Engineer: The target is putative cysteine-rich repeat secretory protein 20 from Arabidopsis thaliana, Gnk2-homologous domain: YLQHKCIVSEGKYQPGSVYEKNLNIIIRASSAGDFRSGFDLVFRGKGSNFVTLMYQCRGDSYWSRCRSCYTTALSALRKRCSRNKGGIIWYDQCLMEISSIRN

The starting nanobody, with both chains numbered sequentially, is: QVQLQESGGGLVQAGGSLRLSCTTSGFTISTYTLSWFRQAPGEEREFVGAILSGSGFTDYADSVKGRFTISRDNAKNTFYLQMNSLKTEDTAVYYCAKGNGRGYYLDSDRLDYWGQGTQVTVSS

This is the structural model for those sequences.
């Protein structure tokens, strides 16, 4: 663990909302991805219900270390930035961002 | 060169079943995400469902969830859309489509390759 930031300007989502449904879907989609590439970007929704998840592992990280870092980062980001629409977390092996802003 | 071709469309009675195929060439099927869309006359293309690269995570529009199933056969370079409990509202031209990356499966503007479509007509 190195650092995290909760992006307060993006606001919070309500439990049971369409935003939360979209977030849970992209979490499942990214968890099912191929960690050998060391990067994934998944998004779902439109307008106020738009949500993205991106992660990137170090270029020298094996896929199993990347998957472990992803799992740790996801759990920690959701705990530290509870119900925030945006947040970023950094680890030695990877970084993860969840955001409501389309780029 | 990437090519997609739908087949298996036709006339079917409401409550019936139909399986569409999307035969692919020019890419390794297991490394790409494939989406199914449909378009009724006078309407915009509507997302039906997708199967994402990797372990084969699937996502569906609410209107078809529980009735439609997407699968793939890597040996045949073919994706399938199994449609059960068909309704007259399912009448449309069905398309398979592909883009780059896993994040764009819902966004028709970001899908670069489209098949020509196959007509599905559900009679009452």
């Amino acid at each position: 663990y190195l650092q995290h930031k909760c992006i307060v300007s993006e606001g919070k989502y309500q439990p049971g909302s369409v935003y939360e449904k979209n977030l849970n879907i992209i979490i499942r989609a990214s968890s099912a991805g191929d960690f050998r590439s060391g990067f994934d970007l998944v998004f779902r929704g439109k307008g106020s219900n738009f949500v993205t998840l991106m992660y990137q592992c170090r270029g020298d990280s094996y896929w199993s270390r990347c998957r472990s870092c992803y799992t740790t980062a996801l759990s920690a980001l959701r705990k530290r930035c509870s119900r925030n629409k945006g947040g970023i977390i950094w680890y030695d092996q990877c970084l993860m961002e969840i955001s409501s802003i389309r780029n | 060169q990437v090519q997609l071709q739908e087949s298996g469309g036709g006339l079917v009675q409401a409550g019936g079943s139909l399986r569409l195929s999307c035969t692919t060439s020019g890419f390794t099927i297991s490394t790409y995400t494939l989406s199914w869309f449909r378009q009724a006359p006078g309407e915009e293309r509507e997302f039906v469902g997708a199967i994402l690269s990797g372990s084969g995570f699937t996502d569906y529009a609410d209107s078809v969830k529980g009735r439609f199933t997407i699968s793939r056969d890597n040996a045949k370079n073919t994706f399938y859309l199994q449609m059960n409990s068909l309704k007259t509202e399912d009448t449309a031209v069905y398309y398979c489509a592909k883009g780059n990356g896993r994040g764009y499966y819902l966004d028709s503007d970001r899908l670069d390759y489209w098949g020509q479509g196959t007509q599905v007509t559900v009679s009452s």

Analyst: Every structure and every effect of a substitution discussed here is inferred from computational prediction rather than measured.

Engineer: What does F57→D in the binder's CDR2 do?

Analyst: F57 has no contacts to assign, since the starting nanobody cannot be placed reliably on the target. Predicted affinity decreases. The placement stays uncertain with aspartate, so the contacts offer no explanation.

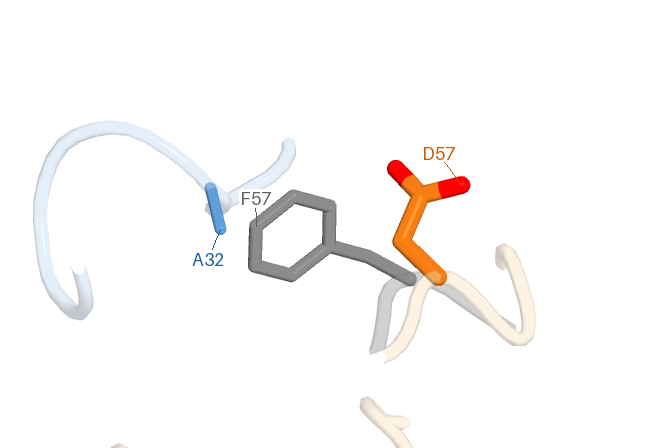
F57→D near target A32, with the old binder overlaid on the new pose, the old side chain gray, the new one orange and target residues blue. Dashes in these pictures mark polar contacts in a single prediction; some don't hold up in repeat predictions, and the text doesn't count them.

Engineer: And R110→E in CDR3, again from the start?

Analyst: R110 likewise has no dependable partner. Predicted affinity is about unchanged. E110 forms a salt bridge with target R102, but that brings no evident gain, and arginine stays.

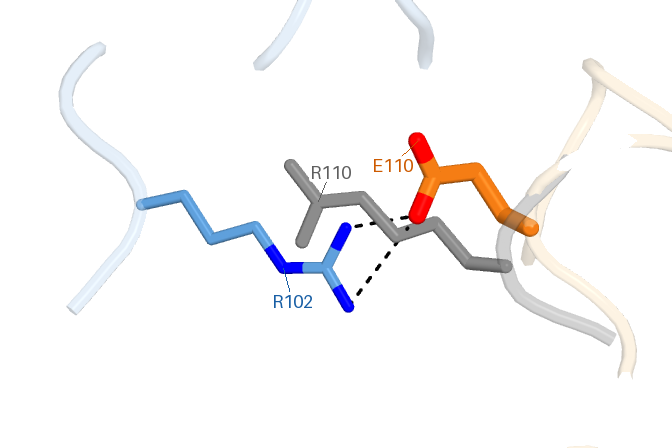
R110→E beside target R102, with the old binder overlaid on the new pose.

Engineer: What about Y104→K in CDR3?

Analyst: The tyrosine's contacts are also undefined. Predicted affinity increases greatly, and this becomes the working design. K104 lies against target D40 and V42, forms a salt bridge with D40, and makes backbone hydrogen bonds to the backbone of target L41 and F43. The charge pair probably helps align the loop along this target strand.

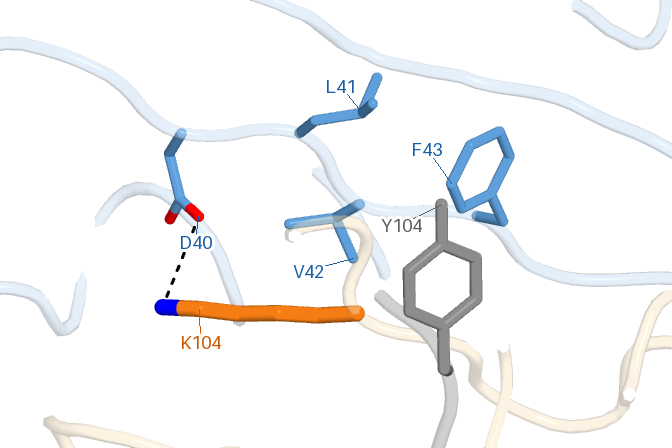
Y104→K with target D40, L41, V42 and F43.

Engineer: How do R102→F, G103→A and D107→N fare together in CDR3?

Analyst: Binder R102 rests on target F39, and G103 grazes target L41 and F43. D107 contacts target R44, bonds backbone to backbone with G45 and pairs its charge with K46. This design is expected to be a much weaker binder. It has no reliable placement, and no single substitution can be blamed.

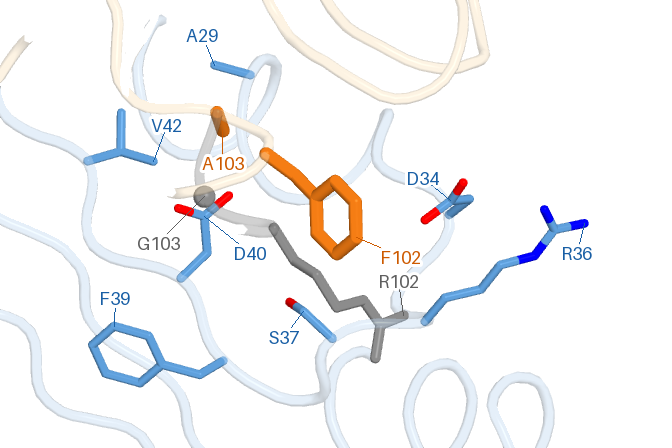
Overlay of R102→F and G103→A near target A29, D34, R36, S37, F39, D40 and V42.

Engineer: And G103→A alone, where glycine only brushes target L41 and F43?

Analyst: Predicted affinity holds about level, so the working design keeps glycine. The added methyl group settles against both residues, and binder D107 gains a salt bridge with target R44. Alanine alone therefore does not account for the previous loss.

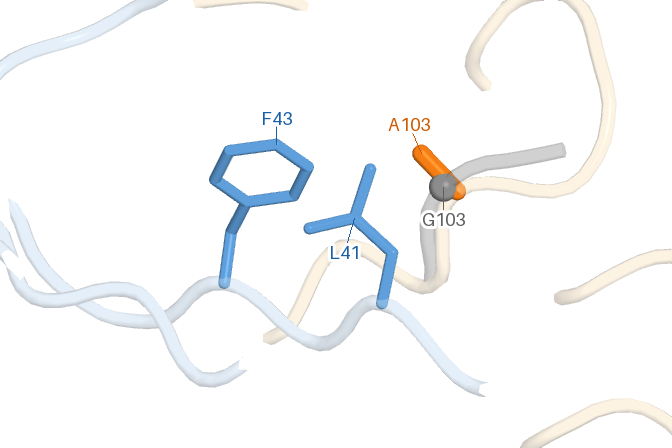
G103→A beside target L41 and F43.

Engineer: What does S108→N do in CDR3?

Analyst: The serine makes only glancing contact with target G45 and F50. The substitution is expected to make little difference and is not kept. N108 has no lasting partner, while target K46 trades binder D107 for D109, and D107 pairs with target R44. Position 108 seems peripheral.

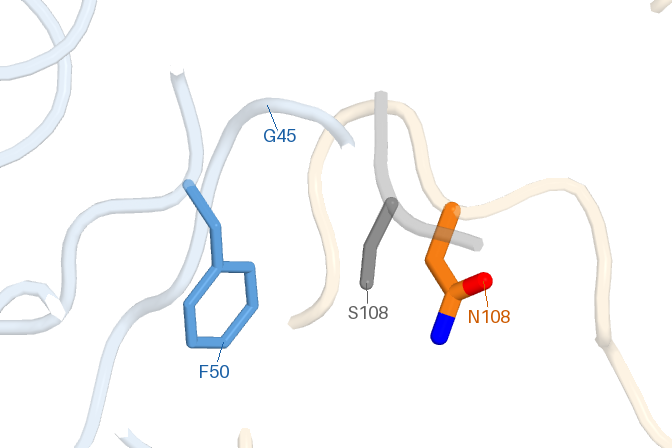
S108→N with target G45 and F50.

Engineer: What about Y105→L in the same loop?

Analyst: Y105 sits against target F43. Leucine is expected to hurt binding. It still reaches F43, but binder K104 loses its backbone bond to that residue, and D107 loses its salt bridge with target K46. The broad aromatic ring may hold the loop in register better than a branched side chain.

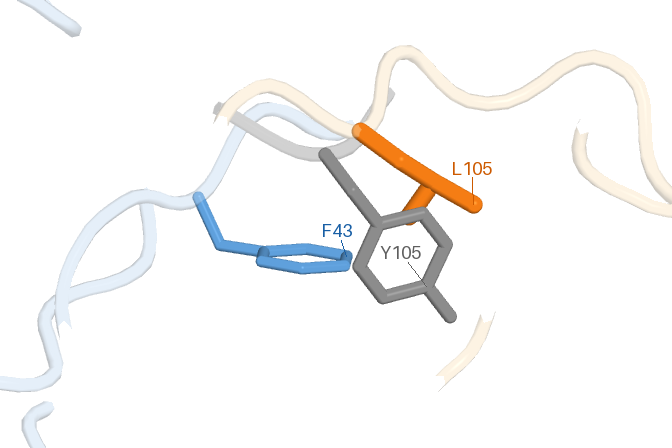
Y105→L beside target F43.

Engineer: And D109→Q, further along CDR3?

Analyst: D109 leans on target K46. Predicted affinity decreases sharply. Glutamine only skims target R102, and the nanobody shifts: its S55 and F57 lose contact with target A32 and R28, and its D62 loses a salt bridge to target K21. A negative charge near this basic patch may help orient the whole binder.

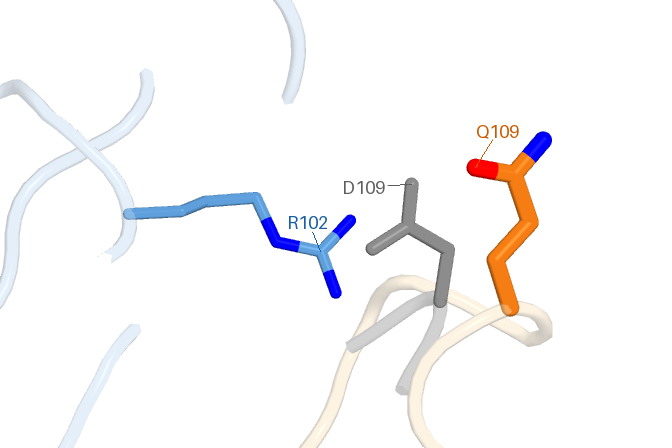
Overlay of D109→Q near target R102.

Engineer: What happens with D107→W, given the aspartate's contacts with target R44, G45 and K46?

Analyst: It is expected to bind about as well, and the working design stands. Tryptophan rests on target R44 and G45 and preserves the backbone bond to G45. The K46 salt bridge goes, as does binder K104's contact with target V42. Either that bridge is dispensable or the new packing compensates.

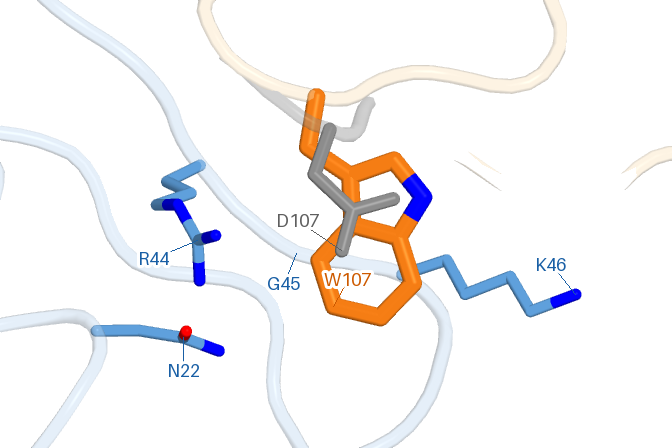
D107→W with target N22, R44, G45 and K46.

Engineer: How about R110→Q?

Analyst: Binder R110 now lies against target R102, despite their like charges, and hydrogen bonds to the backbone of target N103. The design is expected to be a weaker binder. Glutamine finds no steady partner, and binder K104 loses its backbone bond to target L41. Arginine's reach and contacts apparently outweigh the repulsion.

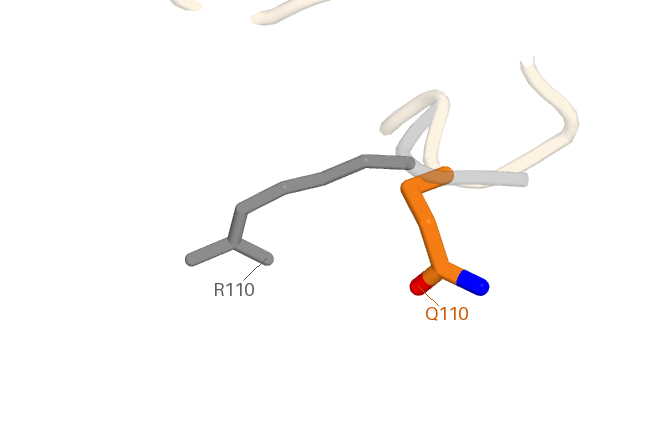
R110→Q in overlay, with no target residue close enough to draw.

Engineer: What if K104→Y, Y105→L and S108→H come together?

Analyst: K104 holds the target strand from D40 to F43, Y105 meets target F43, and S108 grazes target G45 and F50. Predicted affinity decreases. Y104 keeps the backbone bond to F43 but turns to target R44, L105 contacts F43 and F50, and H108 has no stable partner. Binder R102 takes over the salt bridge to D40, while binder L106 loses its backbone bond to F43. Poorer strand pairing may be the cause, though the substitutions' shares are unclear.

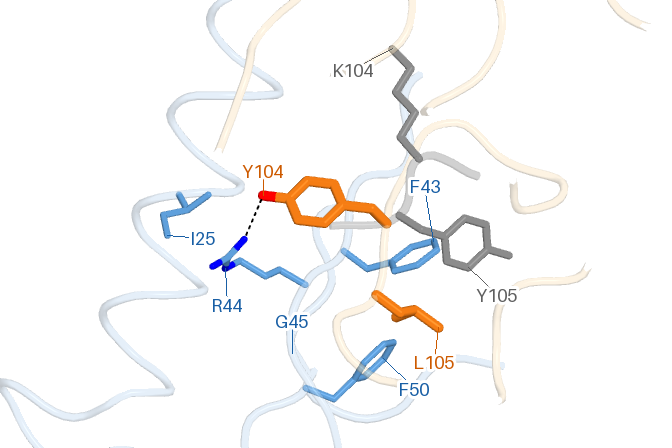
Overlay of K104→Y and Y105→L with target I25, F43, R44, G45 and F50.

Engineer: And L52→V in CDR2, with G99→P and D107→N in CDR3?

Analyst: L52 touches target A29, G99 has no steady contact, and D107 engages target R44, G45 and K46. The combination is expected to help binding, and all three enter the working design. Neither V52 nor P99 steadily touches the target. N107 keeps the R44 contact and G45 backbone bond without the salt bridge, and binder K65 approaches the like-charged target R28. These contacts do not explain the gain. Proline might stiffen the loop, but its effect is not isolated.

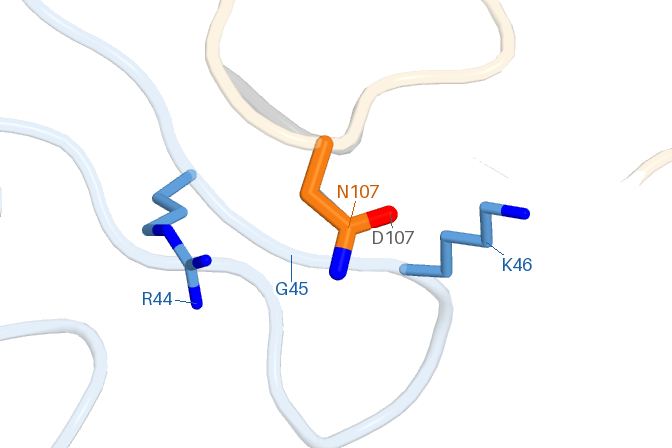
D107→N with target R44, G45 and K46.

Engineer: What does K104→F do, where lysine still pairs with target D40 and its strand?

Analyst: Predicted affinity falls steeply, and the nanobody can no longer be placed with confidence. Phenylalanine offers a nonpolar surface but no charge for D40, which supports the idea that the salt bridge anchors the loop.

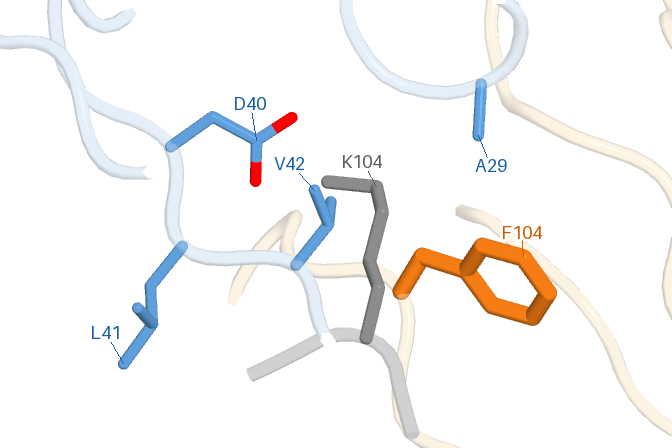
K104→F with target A29, D40, L41 and V42.

Engineer: How about P99→G, K104→Y and N107→D together?

Analyst: P99 has no regular partner, K104 holds the D40 strand, and N107 meets target R44 and G45. A far weaker binder is expected. The pose shifts, with Y104 against target I25 and R44, D107 paired with target R102, and G99 still free. Binder D62 loses its bridge to target K21. Losing lysine is a plausible cause, consistent with the other aromatic variants at 104, but the accompanying reversions may contribute.

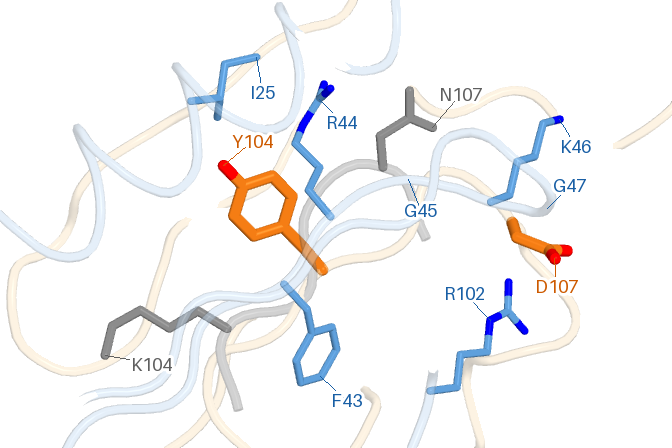
Overlay of K104→Y and N107→D with target I25, F43 through G47, and R102.

Engineer: What about D59→E in CDR2?

Analyst: D59 forms a salt bridge with target R44. The substitution is expected to hurt binding badly, and no trustworthy placement remains. Glutamate has the same charge with an extra methylene group, so this site probably depends on side-chain length.

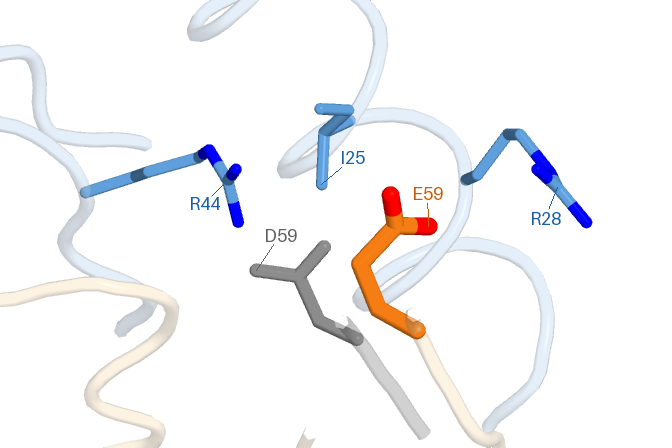
D59→E with target I25, R28 and R44.

Engineer: And G103→A on the current working design, where glycine again just brushes target L41 and F43?

Analyst: Predicted affinity increases, and alanine is kept. It nestles against target L41, while binder D59 adds packing against target R44. The same substitution is neutral without V52, P99 and N107, so those changes may position the loop to benefit from the methyl group.

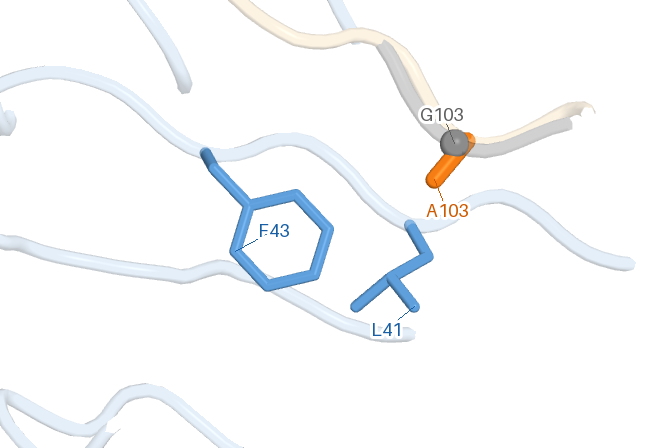
G103→A with target L41 and F43.

Engineer: Which design comes out best overall?

Analyst: This one, carrying L52→V, G99→P, G103→A, Y104→K and D107→N. It has a confidently modelled interface and is expected to be a far stronger binder than the start: QVQLQESGGGLVQAGGSLRLSCTTSGFTISTYTLSWFRQAPGEEREFVGAIVSGSGFTDYADSVKGRFTISRDNAKNTFYLQMNSLKTEDTAVYYCAKPNGRAKYLNSDRLDYWGQGTQVTVSS

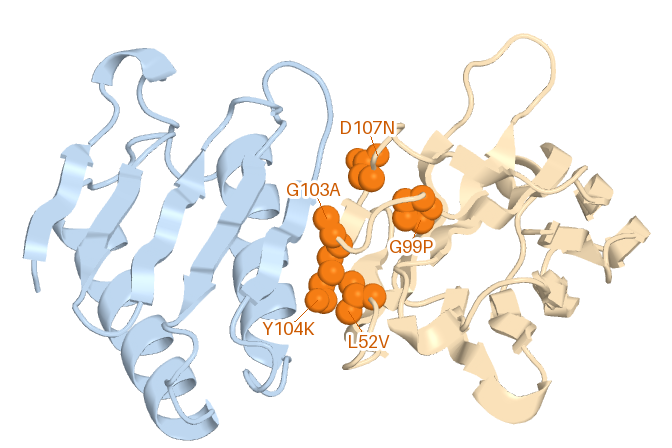
The final complex, with the target pale blue, the binder pale orange and side chains that differ from the start as orange spheres.

Engineer: What does this target want from a binder?

Analyst: The predictions favor a CDR3 whose backbone, at positions 104, 106 and 107, pairs with target L41, F43 and G45. They prefer lysine at 104 for target D40, tyrosine at 105 against F43 and, in the final context, alanine at 103 against L41. Position 107 is more permissive, and 108 accepts asparagine. Near target K46 and R102, they favor aspartate at 109 and arginine at 110.

Outside CDR3, they favor a short acidic side chain at 59 for target R44. Binder F57 covers the target helix at R28, A29 and A32, and framework D62 pairs with target K21, though neither is varied in this pose. The changes to avoid, by these predictions, are aromatics at 104, leucine at 105, glutamine at 109 or 110, glutamate at 59 and probably aspartate at 57.